Biochemist: The target is a bacterial DUF4926 domain-containing protein: MKKIKELDTVALLKNIPKKNLSKGQVGTVVEKLDSNTFEIEFSNAKGETILTIPVKKRDLILLRFEPVSA

The starting nanobody, numbered sequentially along its chain, is: QVQLQESGGGLVQAGGSLRLSCAASGSISNIIGFGWYRQAPGKQRELVAVIIDENTNYADSVKGRFTISRDNAKNTVYLQMDSLRPEDTAVYYCNAMVYSDDLYYYWGQGTQVTVSS

Predicted starting complex, target first:
């Protein structure tokens, strides 16, 4: 799998009820905090930042905007 | 493990509509979401829409015109494309995201959508 890096678009793989975030919610990687943890900025549909929180790599899916082949 | 078959592509005049379908079969129990991607001639493949559980997200270029949905009983994902423009011309690919011990991506063969002016 390709590594998650700064400015990548990702989605949550689990709910985070305390933060009103749900599985499938899309965010942007702000910073890699360690080998398994990334600071993610979540935005609403208007592009306004809701919050920024650390999320484990295993709880993220990389949404690809780059071609897979050719 | 997962097979995907797109359908519903074709030729349509600008302003028209098409509905794409993608049926999933095989080892489908661990599918967590679906996506639609497209690739225009001379361009890179791009994400058009994604659905994970009930959450949807769209590329800015299609927001308000395209709608992704799924029928879990049929293991099928749809892309309703309204107000089509010539720049929507591309091969559209279905993607399934499967999570078990790791995350796996499966792809369909693609269906051509051509929008004439």
């Amino acid at each position: 799998m390709k590594k998650i890096k700064e400015l990548d678009t990702v989605a949550l793989l689990k709910n985070i009820p305390k933060k009103n975030l749900s599985k499938g919610q899309v965010g942007t990687v702000v910073e890699k905090l360690d080998s398994n943890t990334f600071e993610i900025e979540f935005s609403n549909a208007k592009g306004e930042t809701i919050l920024t929180i650390p999320v484990k790599k295993r709880d993220l899916i990389l949404l690809r905007f780059e071609p897979v082949s050719a | 493990q997962v097979q995907l078959q797109e359908s519903g592509g074709g030729l349509v005049q600008a302003g028209g509509s098409l509905r794409l379908s993608c049926a999933a079969s095989g080892s489908i129990s661990n599918i967590i979401g679906f996506g639609w991607y497209r690739q225009a001639p001379g361009k890179q493949r791009e994400l058009v829409a994604v659905i994970i559980d009930e959450n949807t997200n769209y590329a800015d270029s299609v927001k308000g015109r395209f709608t992704i949905s799924r029928d879990n009983a049929k293991n099928t994902v749809y892309l309703q494309m309204d107000s089509l423009r010539p720049e929507d011309t591309a091969v559209y690919y279905c993607n399934a995201m499967v999570y078990s011990d790791d995350l796996y991506y499966y792809w369909g063969q693609g269906t051509q959508v051509t929008v004439s002016s």

Structural biologist: All the structures and binding effects we discuss are computed predictions, not measurements.

Biochemist: What's the verdict on the binder swap L103→M, in CDR3?

Structural biologist: Favourable: predicted binding improves. The starting design has no reliable placement on the target, whereas here M103 rests against I61, on a target strand. Flexible methionine may fit this hydrophobic spot better, though there are no old contacts to compare. This becomes the parent, the design we build on.

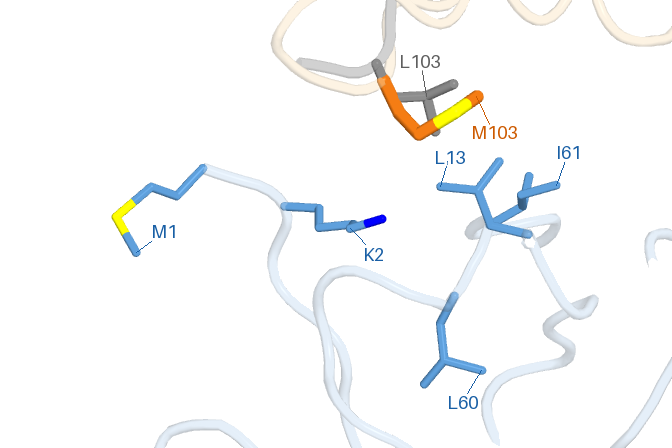
L103→M near target L13 and I61, with the old side chain gray, the new one orange and target residues blue. These views use one predicted model apiece and draw its polar contacts as dashes; the text goes by what most predictions agree on, which may be fewer bonds.

Biochemist: Does D53→Y, in CDR2, bind more tightly or more loosely than the parent?

Structural biologist: More tightly, by prediction. Aspartate forms a salt bridge with K23 in a target loop. Tyrosine gives that up but keeps touching the lysine, and binder N55 gains contact with target Q25. A ring against lysine's hydrocarbon stem may be worth more than the charge pair. Y53 is carried forward.

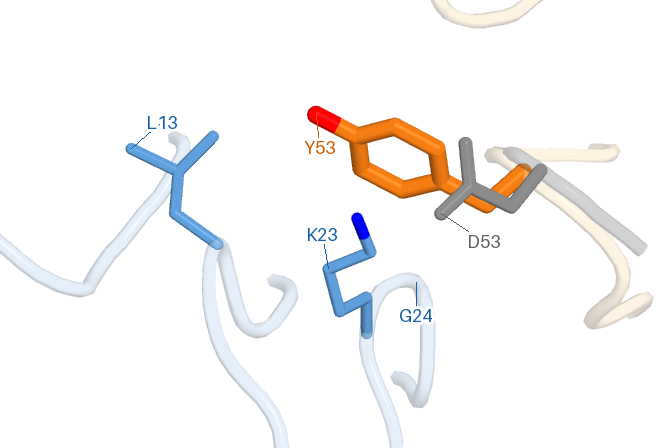
D53→Y beside target L13, K23 and G24.

Biochemist: What does N57→H, also in CDR2, do to binding?

Structural biologist: Nothing notable; predicted binding holds steady. Both side chains lie against V26 on a target strand. Elsewhere, binder K63 loses a hydrogen bond to the backbone of target A45, at no evident net cost. The parent keeps N57.

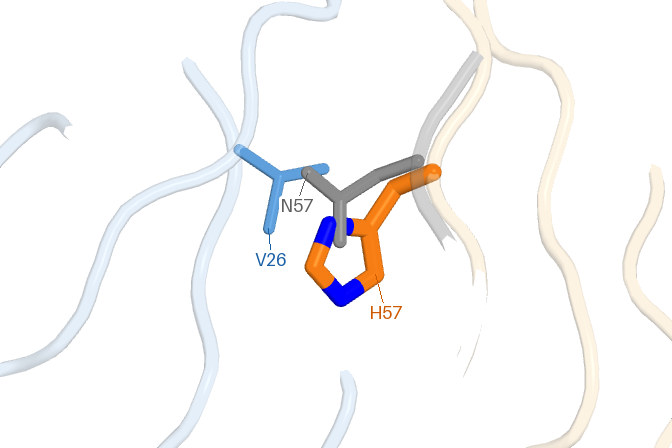
N57→H next to target V26.

Biochemist: Does Y105→E, in CDR3, show enhanced affinity?

Structural biologist: No, predicted affinity is greatly diminished. Tyrosine hydrogen-bonds to the backbone of target L62 and leans on target R64. With glutamate, the binder has no dependable position. A nearby arginine apparently cannot make up for losing the ring and its hydrogen bond. Y105 stays.

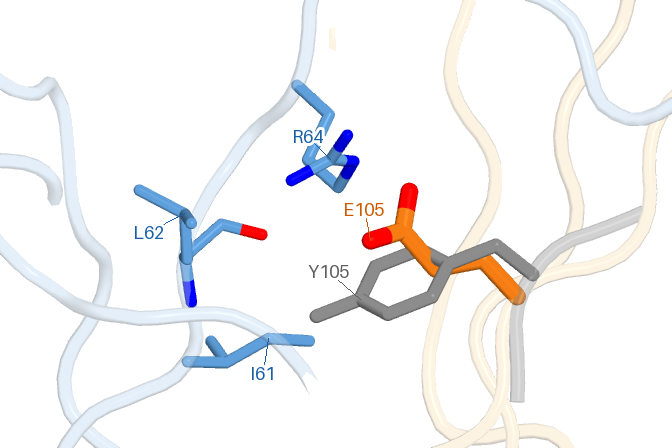
Y105→E with target I61, L62 and R64.

Biochemist: And the verdict on I52→S, in CDR2?

Structural biologist: Unfavourable, with much weaker predicted binding. Isoleucine nestles among target G24, I61 and L63, and the serine variant cannot be placed with confidence. Small, polar serine probably leaves that greasy patch unfilled. We keep I52.

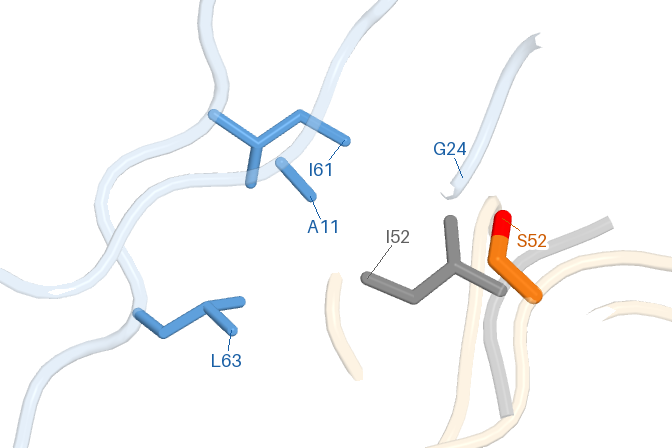
I52→S, with the variant laid onto the earlier design's pose, near target A11, G24, I61 and L63.

Biochemist: With Y53→L and N57→Y together, is binding tighter or looser?

Structural biologist: Far looser, in the prediction. Leucine still touches target K23, while Y57 keeps target V26 and adds T9. Those contacts don't explain the drop, and neither swap can be blamed separately. Both are discarded.

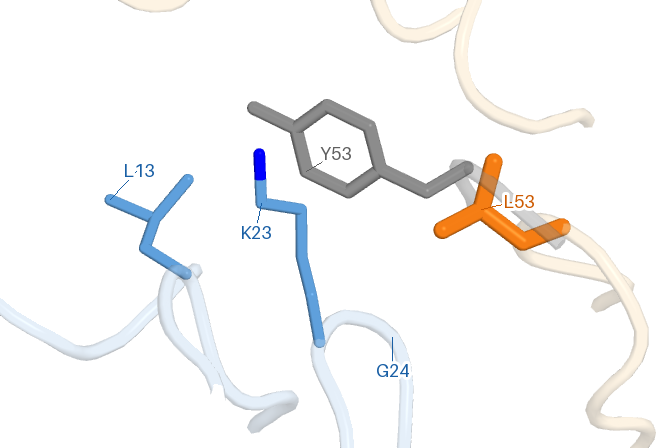
Y53→L beside target L13, K23 and G24.

Biochemist: What does N55→Q do, in CDR2?

Structural biologist: Predicted binding barely moves. Asparagine hydrogen-bonds to target S22 and the K23 backbone, and sits against G24 and Q25. The longer glutamine loses the bonds but retains G24 and Q25. Perhaps those bonds add little because water can replace them. N55 remains.

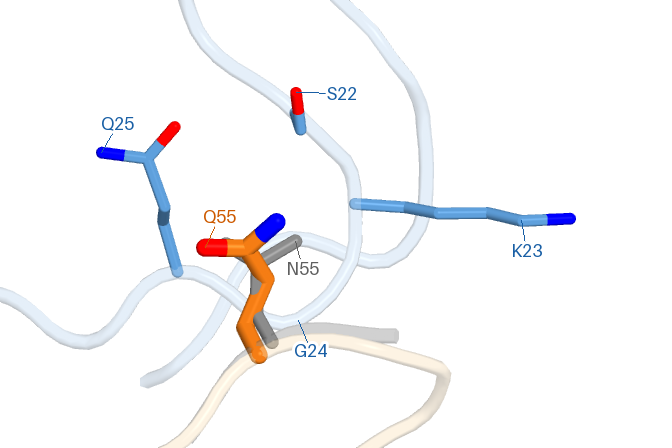
N55→Q along target S22, K23, G24 and Q25.

Biochemist: Does M103→I raise affinity over the parent?

Structural biologist: No, the computed affinity is comparable. Isoleucine keeps methionine's contact with target I61 and also reaches L13, in a target loop. One hydrophobic side chain seems to substitute for the other, so the parent retains M103.

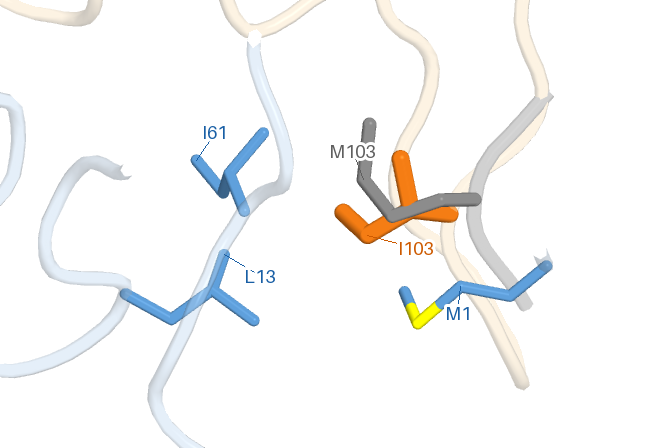
M103→I near target M1, L13 and I61.

Biochemist: What's the verdict on N57→H combined with M97→F, in CDR3?

Structural biologist: Favourable, with stronger predicted binding. Methionine only grazes target I61 and L63, while phenylalanine settles against both. H57 touches target V26, as asparagine does. Since N57→H alone is neutral on this same parent, the gain probably comes from the broad ring covering those hydrophobic residues, though the swaps could cooperate. Both enter the parent.

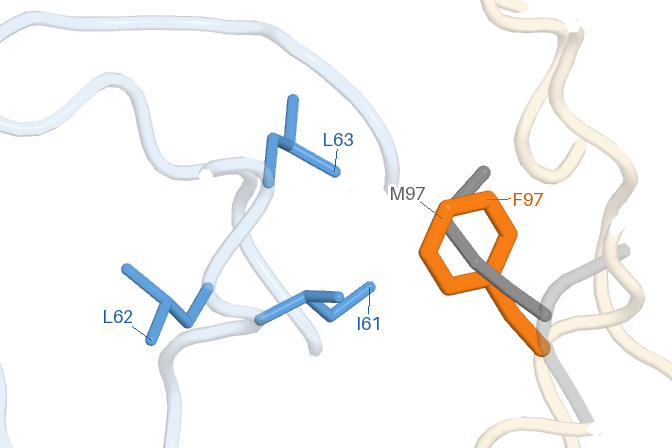
M97→F with target I61, L62 and L63.

Biochemist: Does Y105→V bind more tightly or more loosely?

Structural biologist: More loosely, the prediction says. In this parent, tyrosine lies against target I61 and hydrogen-bonds to the L62 backbone. Valine makes no lasting contact with the target. It is hydrophobic, but presumably too short, and its side chain cannot hydrogen-bond. Tyrosine stays.

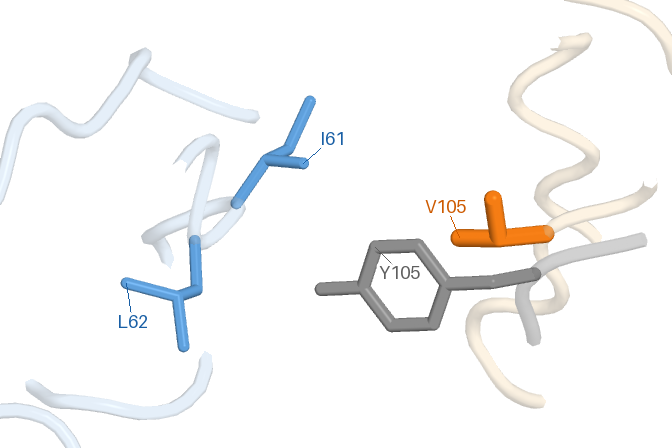
Y105→V near target I61 and L62.

Biochemist: What does M103→I do now that the parent carries H57 and F97?

Structural biologist: It strengthens predicted binding. Both side chains touch target I61, so the contacts don't reveal why. Stiffer, branched isoleucine may fit better with F97 on the same target residue. A swap that is neutral in one background can evidently help in another, and I103 joins the parent.

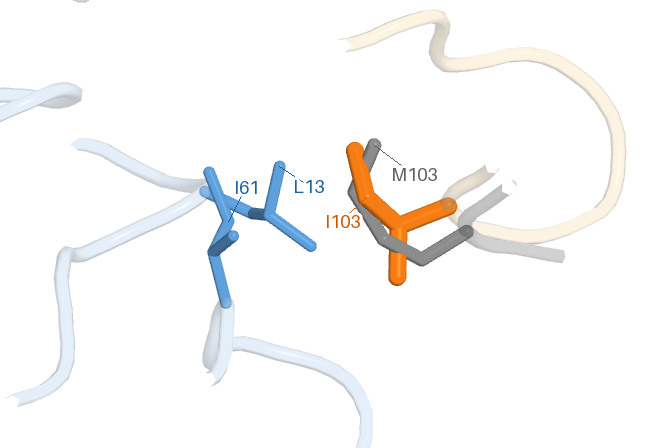
M103→I beside target L13 and I61.

Biochemist: Is affinity enhanced by N55→H?

Structural biologist: No, it is predicted to be similar. Histidine preserves the hydrogen bond to target S22 and the contacts with G24 and Q25, but loses the bond to the K23 backbone. Binder Y53 picks up target G24. This position appears tolerant of different polar side chains, and we stay with N55.

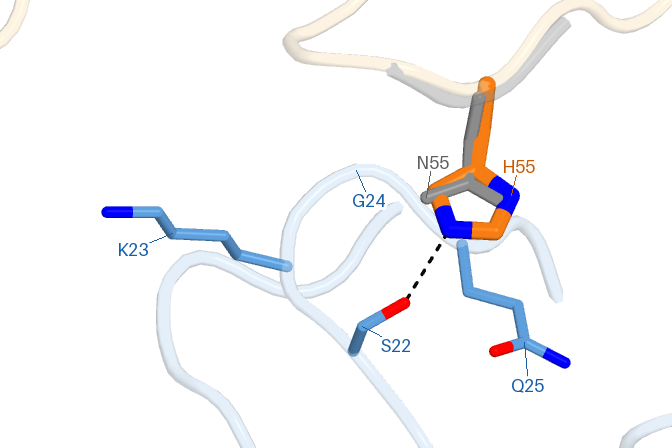
N55→H along target S22, K23, G24 and Q25.

Biochemist: What's the verdict on I52→T?

Structural biologist: Unfavourable: predicted binding falls sharply. Isoleucine here spans target G24 and I61, but threonine reaches only G24. Binder I103 gains target L13, which doesn't rescue it. Threonine shares isoleucine's branching, so the missing ingredient is probably nonpolar bulk. I52 is retained.

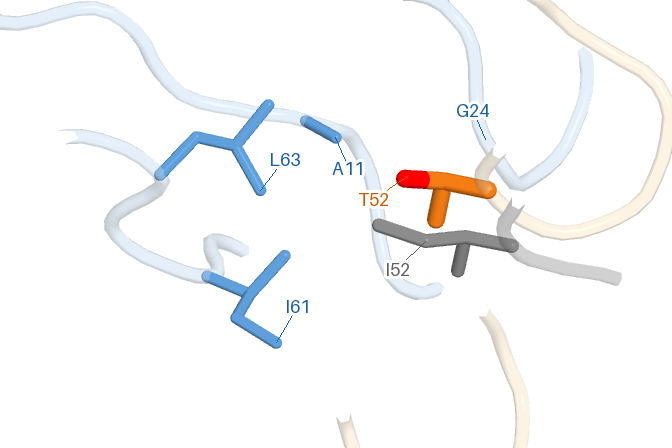
I52→T among target A11, G24, I61 and L63.

Biochemist: Does V50→L, in CDR2, tighten or loosen binding?

Structural biologist: It is predicted to loosen it greatly. Leucine touches target L63 just as valine does, but binder framework residues Y37 and L47 lose L63, and binder Y105 loses target I61. The larger side chain seems to act as a wedge, holding other residues off the target. V50 stays.

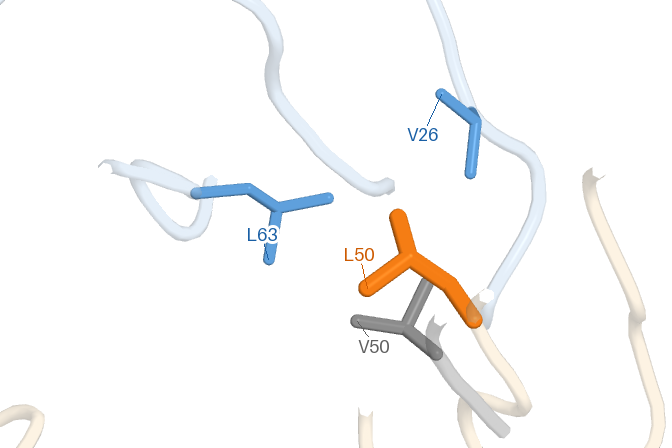
V50→L near target V26 and L63.

Biochemist: What do Y53→Q and H57→Y do together?

Structural biologist: They weaken predicted binding. Glutamine keeps tyrosine's contact with target K23, and Y57 adds target T9 to V26, but binder I52 loses target I61, which may be the cost. Both pairs that remove Y53 and introduce Y57 do worse, so we can't tell which change is responsible. The parent is unchanged.

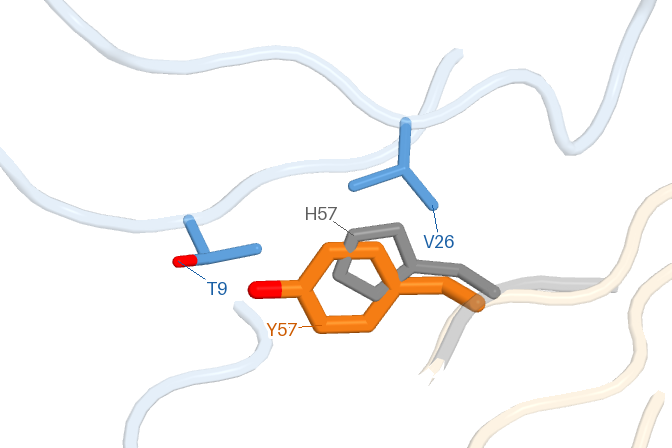
H57→Y beside target T9 and V26.

Biochemist: Do Y99→F and Y105→D, both in CDR3, enhance affinity?

Structural biologist: No, expected affinity is diminished. Either ring at 99 touches target L13. Aspartate at 105 forms a salt bridge with target K2, but gives up tyrosine's contact with I61 and its bond to the L62 backbone. The other swaps at 105 make that the likelier cause, although Y99→F isn't tested alone. Neither is kept.

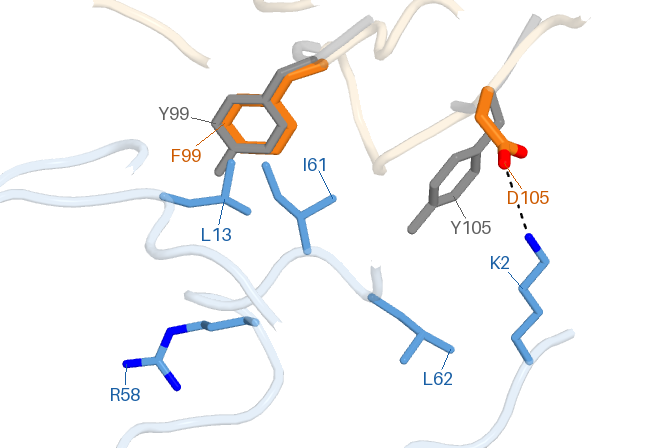
Y105→D and Y99→F with target K2, L13, R58, I61 and L62.

Biochemist: What's the verdict on I52→K?

Structural biologist: Unfavourable, with far weaker predicted binding. Isoleucine's contacts with target G24 and I61 give way to a complex with no trustworthy arrangement. Lysine has length, but would probably bury a charge against hydrophobic surface. Like serine and threonine, it brings polarity where isoleucine has none. I52 stays.

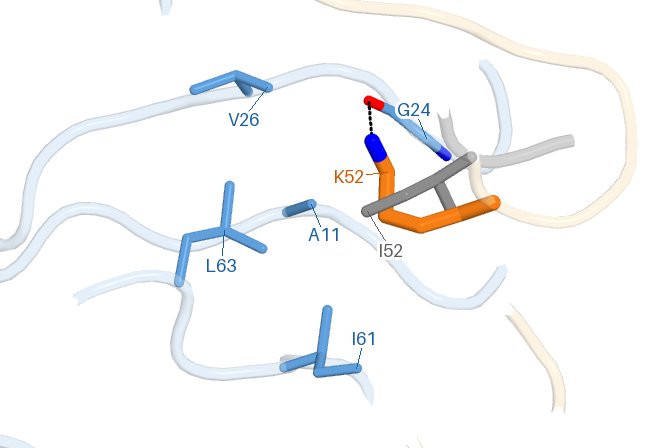
I52→K among target A11, G24, V26, I61 and L63.

Biochemist: Which design comes out best overall?

Structural biologist: The one carrying D53→Y, N57→H, M97→F and L103→I, the last by way of methionine. Its predicted binding is far better than the start's, and its interface is modelled with confidence.

Its sequence is: QVQLQESGGGLVQAGGSLRLSCAASGSISNIIGFGWYRQAPGKQRELVAVIIYENTHYADSVKGRFTISRDNAKNTVYLQMDSLRPEDTAVYYCNAFVYSDDIYYYWGQGTQVTVSS

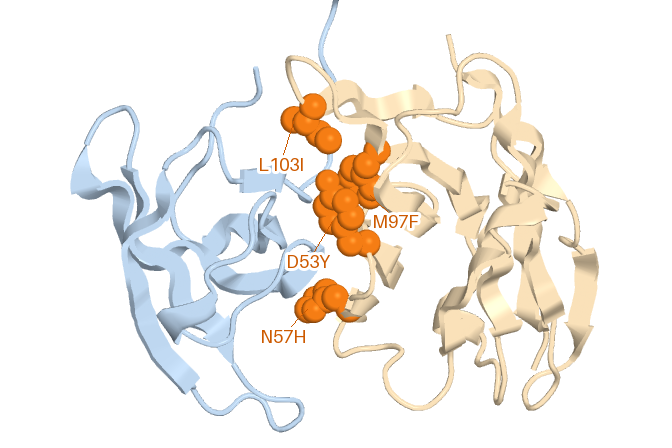
The whole final complex, with the target pale blue, the binder pale orange and side chains that differ from the start as orange spheres.

Biochemist: So what does this target want from a binder?

Structural biologist: The predictions favour close hydrophobic cover of target I61 and L63. On the binder, that means isoleucine at 52, compact valine at 50, phenylalanine at 97 and, in that setting, isoleucine at 103. Tyrosine suits 105, where it both touches target I61 and hydrogen-bonds to the L62 backbone. The framework contributes too: binder Y37 and L47 meet target L63, with Y37 also bonding to its backbone, while Y37, R45 and W107 surround target F65. Those framework positions are untested by swaps.

Around this core, the predictions favour binder Y53 against target K23, and the design keeps Y99 against target L13. There is more freedom at 55, where asparagine, glutamine and histidine fare alike, and at 57, where asparagine or histidine can sit on target V26.

They argue against polar or charged residues at 52, enlarging 50 to leucine, trading Y105 for valine or an acid, and replacing Y53 while putting tyrosine at 57. In these models, a snug nonpolar fit appears to count for more than a salt bridge.